An antibody Fv against a Granulibacter hemolysin

How does an antibody fit a surface where aromatic rings lie among charged side chains and the backbone of a strand? This site on hemolysin from Granulibacter bethesdensis poses that problem, because covering its nonpolar groups can also take water away from their polar neighbours. All structures and outcomes here come from computation, not measurement.

Target sequence: MKKRNFEEAKTRAELMLRDRVKFIEIPDDINILDDQFIQGDGFWIFFMNKNITLHPEDWFLKQFSAYIVGETGGGGYMRDLRKNPIELQKALDGLAIAYRSNTDK

Starting Fv: VH: QVQLLQGGAGLLKPSETLSLTCAVYGGSLSDYLWSWIRQPPGKGLEWIGEIAYRGRSNYNPSLESRISISVDTSKNQVFLRVRFVTAADTAVYFCSGRVLDLDTDPNPHIWGQGTMVTVSS VL: DIVMTQSPLSLPVTPGEPASISCRSSQSFLAFPASDFIVWYLQKPGQAPHLLIYLGSKLASGVPGRFSGSGSGTDFTLKISRVEVEDVGVYYCMQIYEKPLTFGQGTKLEIK

Predicted structure:
Amino acid sequence: MKKRNFEEAKTRAELMLRDRVKFIEIPDDINILDDQFIQGDGFWIFFMNKNITLHPEDWFLKQFSAYIVGETGGGGYMRDLRKNPIELQKALDGLAIAYRSNTDK
Amino acid sequence: QVQLLQGGAGLLKPSETLSLTCAVYGGSLSDYLWSWIRQPPGKGLEWIGEIAYRGRSNYNPSLESRISISVDTSKNQVFLRVRFVTAADTAVYFCSGRVLDLDTDPNPHIWGQGTMVTVSS
Amino acid sequence: DIVMTQSPLSLPVTPGEPASISCRSSQSFLAFPASDFIVWYLQKPGQAPHLLIYLGSKLASGVPGRFSGSGSGTDFTLKISRVEVEDVGVYYCMQIYEKPLTFGQGTKLEIK
């Protein structure tokens, strides 16, 4: 199976986020992803740029602003758990099971 | 503690406009995403739509042509209008709030007690 | 629209016994965990629904610890470890993944 490198994973996350925010005005001169990311076992997590201003009615984007990209395929979104390290570690453990490269058949 | 008090007409004739009010006490409209949900007698729940305090709304496509949901931030109230009602609109109507920041509220969904609406035949 | 299918629709239970209610979505959620988009409500007779479980597994304030929620993929479960008489009513799952928001048909839990 072909594994995505970091640049391919980042590009995929950008596409996922741009699709979700296509109805929201975002300045052309800012990156839509935060500089911080997490590399896990078989996956990457990227985050919506905190400088993107959201109105309160867009709470679903605010609540689910982290983007998962699998090294060999797959992806999705999740809550941004960076402020809750116990929940974050539980999520990273669960994602490692789901995206583990040695079990991807 | 946030409380929702519902008001509005309970008996309508066909083709009339249903107008319901949900008054919010003990909290701010800006903290919640406000929804209307209905339940025909003896049946399940149907989501009608939702609105944030800035007035942007999302409606169930099955009802979209006939409904409007609005807010009045100065009165701390949420409104539902359903035009051209028929007997099929007979139901208990609930207003409900879902808090926007789930991490800070251990009871993030609140409901009014409901308003029975009957559309005569 | 995402269809939420509950099973069983009627659930007679003896007090003290466990109960399990299934909720299945008609399509996958592109989300991890998918259960973050599932809400469970209880509607007691003559009352408005009230929140039991949100984010798939978190208990609302005042909900007894005998309630739990779980799930993955398209299959989600509410469990009651030991049913009490006050647990009677109709249980609804709701998905908040995409609009329109949709409920399961309801599961009526009753004492047999």

Numbering runs sequentially along each chain. Antibody residues are marked heavy-chain or light-chain, and all others belong to the target. At the start, the heavy chain covers the stretch from Pro56 to Trp59, while light-chain Leu30 and Phe32 form backbone hydrogen bonds with Tyr77. Each mutant is made from the running best and compared with it, and only improvements are carried forward.

Heavy-chain D103Y replaces an aspartate that has no steady partner on the target. The mutant is a poorer predicted binder. The tyrosine only grazes Arg79, so it probably gains too little to repay the loss of a negative charge near that arginine.

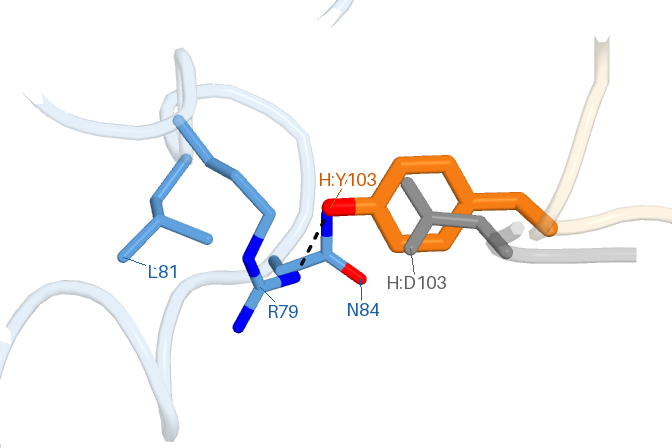
Heavy-chain D103Y with Arg79, Leu81 and Asn84, showing the old side chain in gray, the new in orange and target residues in blue. In every panel, a dashed line is a polar contact in that particular model; only those that persist from model to model count as bonds in the text.

Heavy-chain L33F alters a leucine resting on Trp59, while light-chain F32L alters a ring lying against Ile68, Gly94 and Leu95. By the model, this mutant is less likely to bind. It cannot be placed reliably on the target, so neither mutation can be singled out.

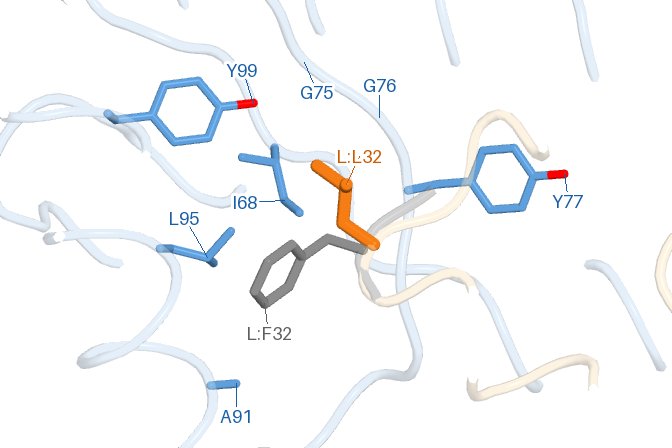
Light-chain F32L with Ile68, Tyr77, Ala91 and Leu95.

Heavy-chain L100Y enlarges a side chain that touches Pro56 and Trp59. The result is a better predicted binder and becomes the running best. Tyrosine keeps both contacts and reaches Glu57, although heavy-chain Arg56 loses its salt bridge to that glutamate. The broad ring probably covers this patch more fully.

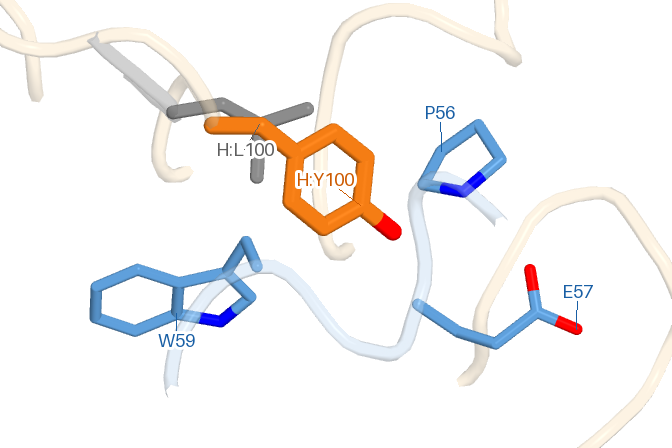
Heavy-chain L100Y with Pro56, Glu57 and Trp59.

Light-chain D36P and F37Y change an aspartate that touches Phe64 and pairs with Arg79, and a phenylalanine set among Phe60, Phe64 and Tyr77. The model finds binding far less likely and settles on no dependable structure. Losing the salt bridge, constraining the loop or burying a hydroxyl could each contribute.

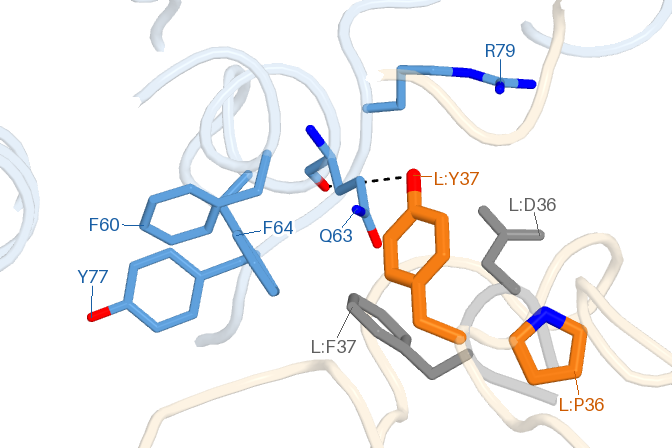
Light-chain D36P and F37Y with Phe60, Phe64, Tyr77 and Arg79.

Heavy-chain R56Y removes a salt bridge to Asp58 and a hydrogen bond to the backbone of Glu57. A poorer predicted binder results. Tyrosine lies against Glu57, while heavy-chain Arg54 and Tyr100 cease to pack there. This acidic loop seems to prefer a positive partner.

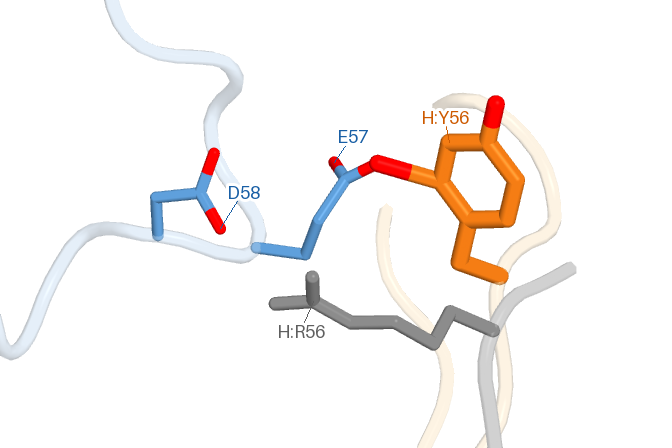
Heavy-chain R56Y with Glu57 and Asp58.

Light-chain L55Y and Y97R replace a leucine that brushes Phe64 and Arg79 and a tyrosine that rests on Tyr77. The pair is less likely to bind, by the model. The new tyrosine meets Arg79, but the new arginine hardly reaches Tyr77. Lost ring packing may outweigh new contacts elsewhere with Trp59, though the two mutations are not separated.

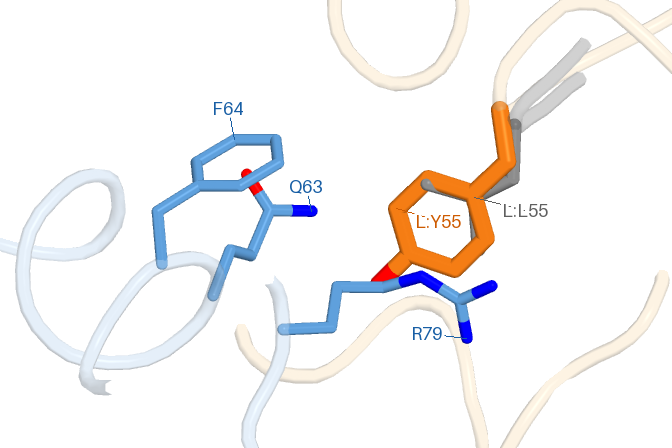
Light-chain L55Y with Gln63, Phe64 and Arg79.

Light-chain Y97M changes that same partner of Tyr77 on its own, and gives a poorer predicted binder. Methionine still touches Tyr77, so the contacts do not explain the loss. A flat ring may simply fit better than a flexible chain.

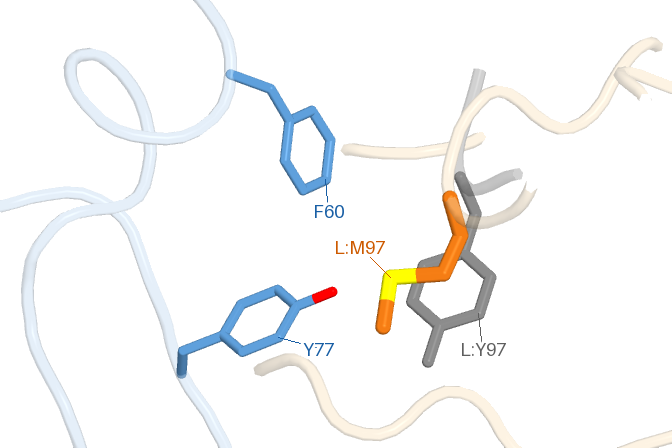
Light-chain Y97M with Phe60 and Tyr77.

Heavy-chain R54T and R56K alter two arginines, the first touching His55 and pairing with Glu57, the second pairing with Asp58. The mutant is about as likely to bind, by the model, and is not kept. Threonine meets Pro56, lysine meets Glu57, and heavy-chain Tyr53 and Leu102 gain contacts. Those gains and the charge of the lysine may offset the lost salt bridges.

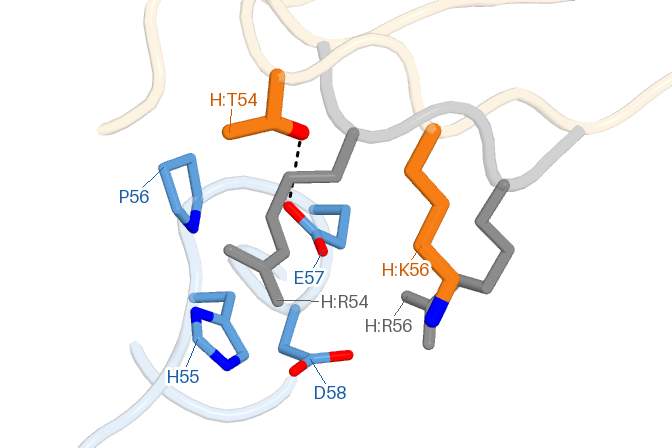
Heavy-chain R54T and R56K with His55, Pro56, Glu57 and Asp58.

Light-chain A31P replaces an alanine lying against Tyr77. The model rates this mutant less likely to bind. Proline makes no lasting contact, and light-chain Leu30 loses its backbone hydrogen bond to Tyr77, which suggests that the rigid residue bends the loop away from the strand.

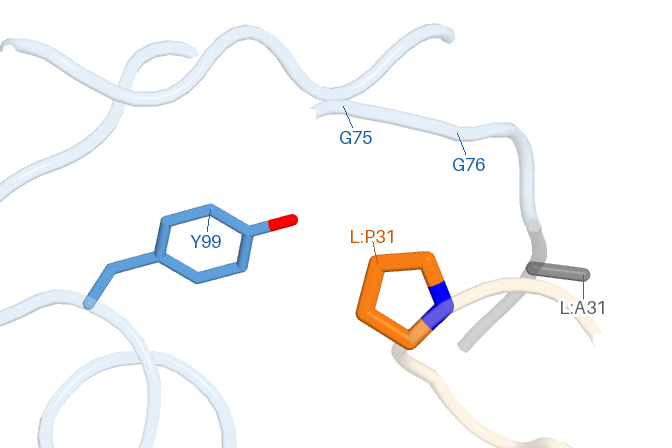
Light-chain A31P with Gly75, Gly76 and Tyr99, the old binder laid onto the new pose.

Light-chain A31G and F32Y change that alanine and the adjacent ring, which now rests on Ala91, Gly94 and Leu95. Together they make a better predicted binder, and both enter the running best. Glycine skims Gly76 and Tyr77, while tyrosine preserves the old packing and backbone bond. Elsewhere, light-chain Ile96 gains Trp59, and heavy-chain Arg54 and Arg56 lose contacts. Glycine may help the loop settle, but the credit cannot be divided.

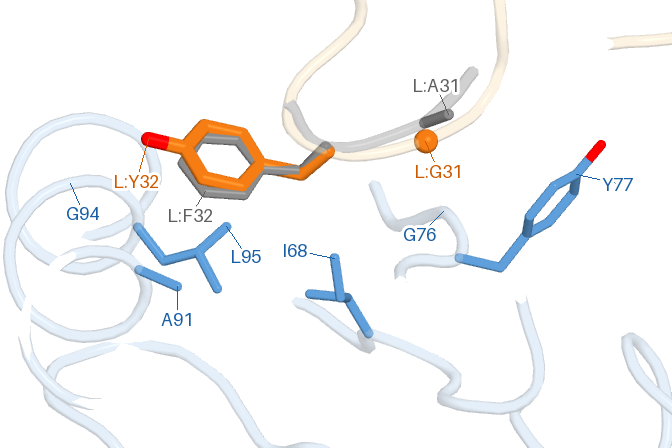
Light-chain A31G and F32Y with Gly76, Tyr77, Ala91, Gly94 and Leu95.

Light-chain G31K puts a long, charged side chain where glycine skims Gly76 and Tyr77. This is a far poorer predicted binder, with no trustworthy placement on the target. There is probably too little room for lysine so close to the strand.

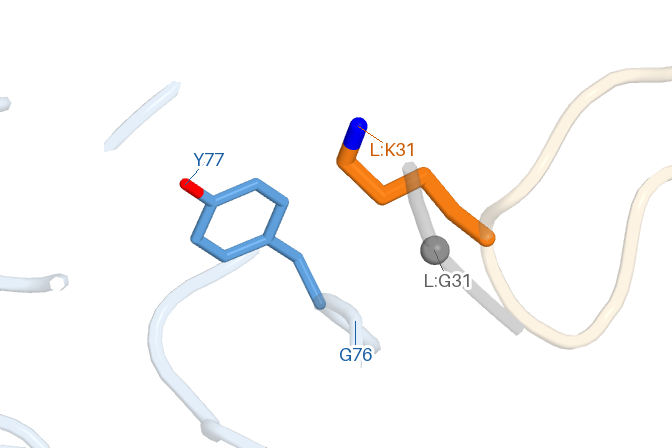
Light-chain G31K with Gly76 and Tyr77.

Heavy-chain L102P replaces a leucine that touches Gln63 and hydrogen-bonds to it through the backbone. By the model, the mutant is more likely to bind, and it becomes the running best. Proline has no steady contact, but heavy-chain Arg54 regains His55 and light-chain Leu55 reaches Gln63. The benefit may be indirect, perhaps through a stiffer loop.

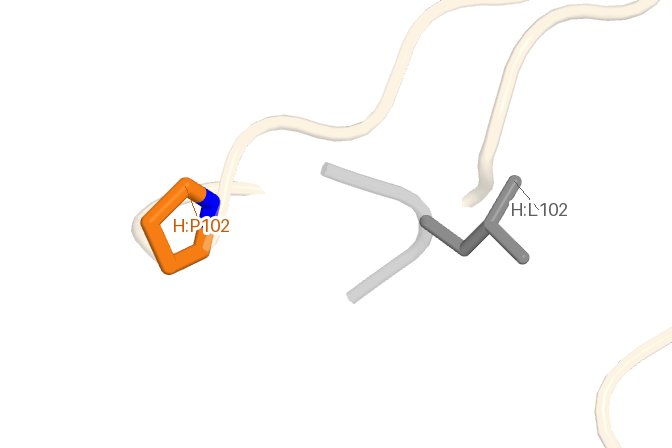
Heavy-chain L102P, the old binder laid onto the new pose, with no target residue near enough to draw.

Light-chain L55R changes a leucine now lying against Gln63, Phe64 and Arg79. Binding becomes far less likely in the model. The new arginine sits close to Arg79, so repulsion appears to take the place of useful packing.

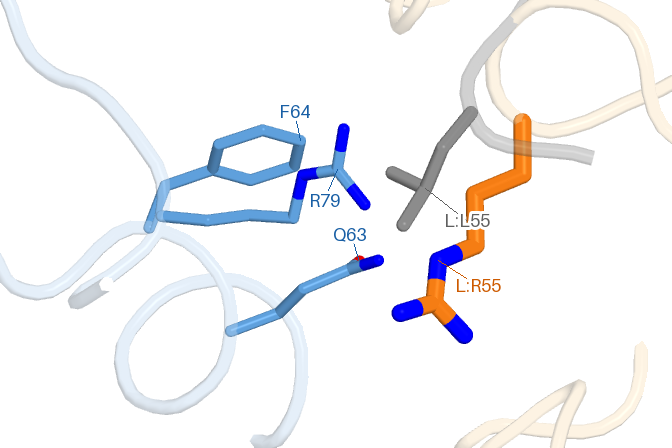
Light-chain L55R with Gln63, Phe64 and Arg79.

Heavy-chain R54H alters the partner of His55, and light-chain Y32W enlarges the ring on Ala91, Gly94 and Leu95. The combination is a poorer predicted binder. Histidine shifts to Pro56, while tryptophan keeps the backbone bond to Tyr77 but loses Ala91. Other contacts with Lys62, Gln63 and Phe64 also disappear, suggesting a disturbed fit that either mutation could cause.

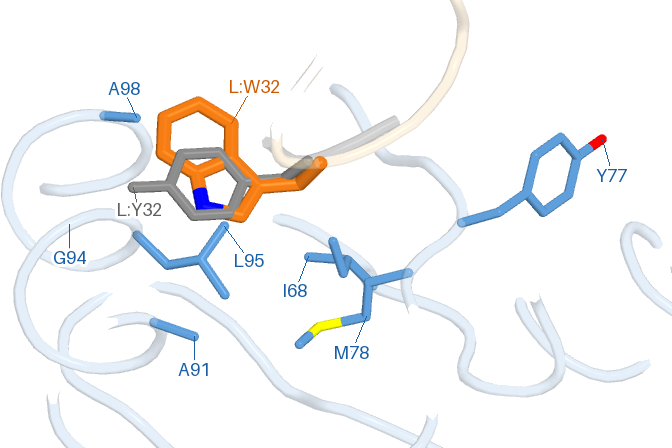
Light-chain Y32W with Tyr77, Ala91, Gly94 and Leu95.

Light-chain L101K replaces a leucine with no consistent target contact. The mutant is less likely to bind, by the model. Lysine reaches Trp59, but light-chain Leu55 loses Gln63 and light-chain Ile96 loses Phe64. Accommodating a charge beside this nonpolar patch may cost more than the contact returns.

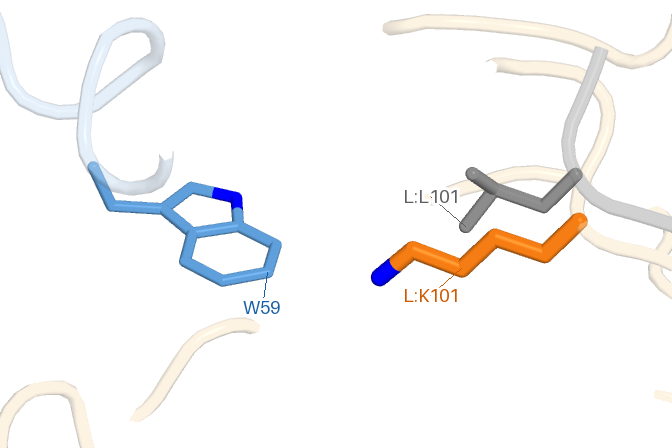
Light-chain L101K with Trp59.

Heavy-chain N107E changes an asparagine without a steady partner, and light-chain Y97H changes a ring that now rests on Phe60. This mutant is a better predicted binder, and both mutations are kept. Glutamate hydrogen-bonds to Gln63, while histidine keeps a smaller ring in light contact with Phe60. The new bond is a plausible cause, but neither mutation is tested alone.

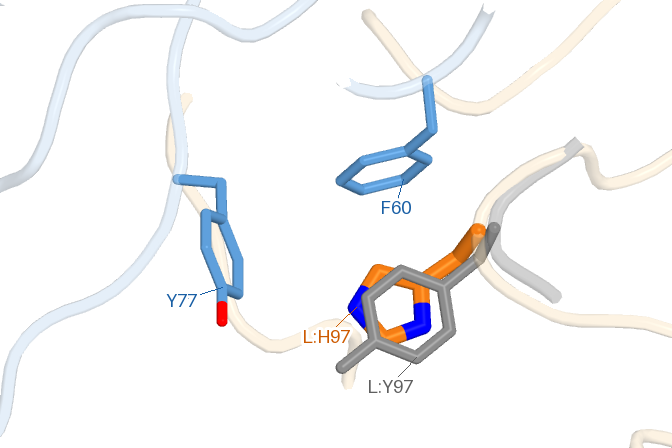
Light-chain Y97H with Phe60 and Tyr77.

The best design overall carries heavy-chain L100Y, L102P and N107E with light-chain A31G, F32Y and Y97H. It is a far better predicted binder than the start, and its interface is modelled with confidence.

Final Fv: VH: QVQLLQGGAGLLKPSETLSLTCAVYGGSLSDYLWSWIRQPPGKGLEWIGEIAYRGRSNYNPSLESRISISVDTSKNQVFLRVRFVTAADTAVYFCSGRVYDPDTDPEPHIWGQGTMVTVSS VL: DIVMTQSPLSLPVTPGEPASISCRSSQSFLGYPASDFIVWYLQKPGQAPHLLIYLGSKLASGVPGRFSGSGSGTDFTLKISRVEVEDVGVYYCMQIHEKPLTFGQGTKLEIK

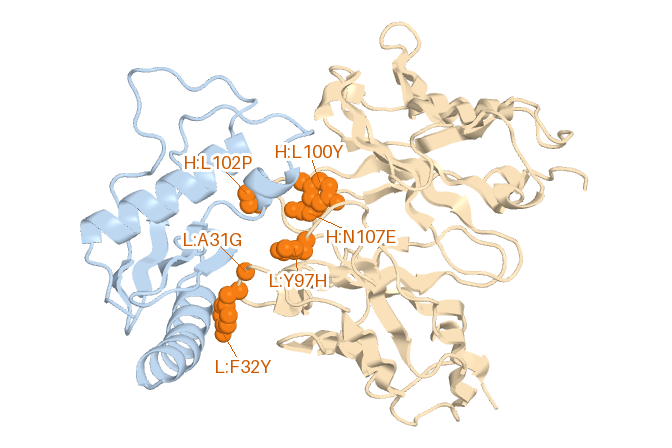
The final complex, with the target in pale blue, the binder in pale orange and side chains that differ from the start as orange spheres.

The predictions favor a binder that pairs with the backbone of Tyr77 through light-chain positions 30 and 32, with a small residue between them and a phenylalanine or tyrosine ring against Gly94 and Leu95. They favor largely nonpolar cover for Trp59, Phe60 and Phe64, supplied by heavy-chain Leu33 and Tyr100 and light-chain Phe37, Leu55, Ile96 and Leu101, along with a ring at light-chain 97. Around this core, the preferred design sets heavy-chain Arg54 and Arg56 against Glu57, light-chain Asp36 against Arg79 and heavy-chain Glu107 against Gln63, and has proline at heavy-chain 102. The predictions argue against proline or lysine at light-chain 31, positive charge at light-chain 55 or 101, and trading the charges at heavy-chain 56 or 103 for tyrosine.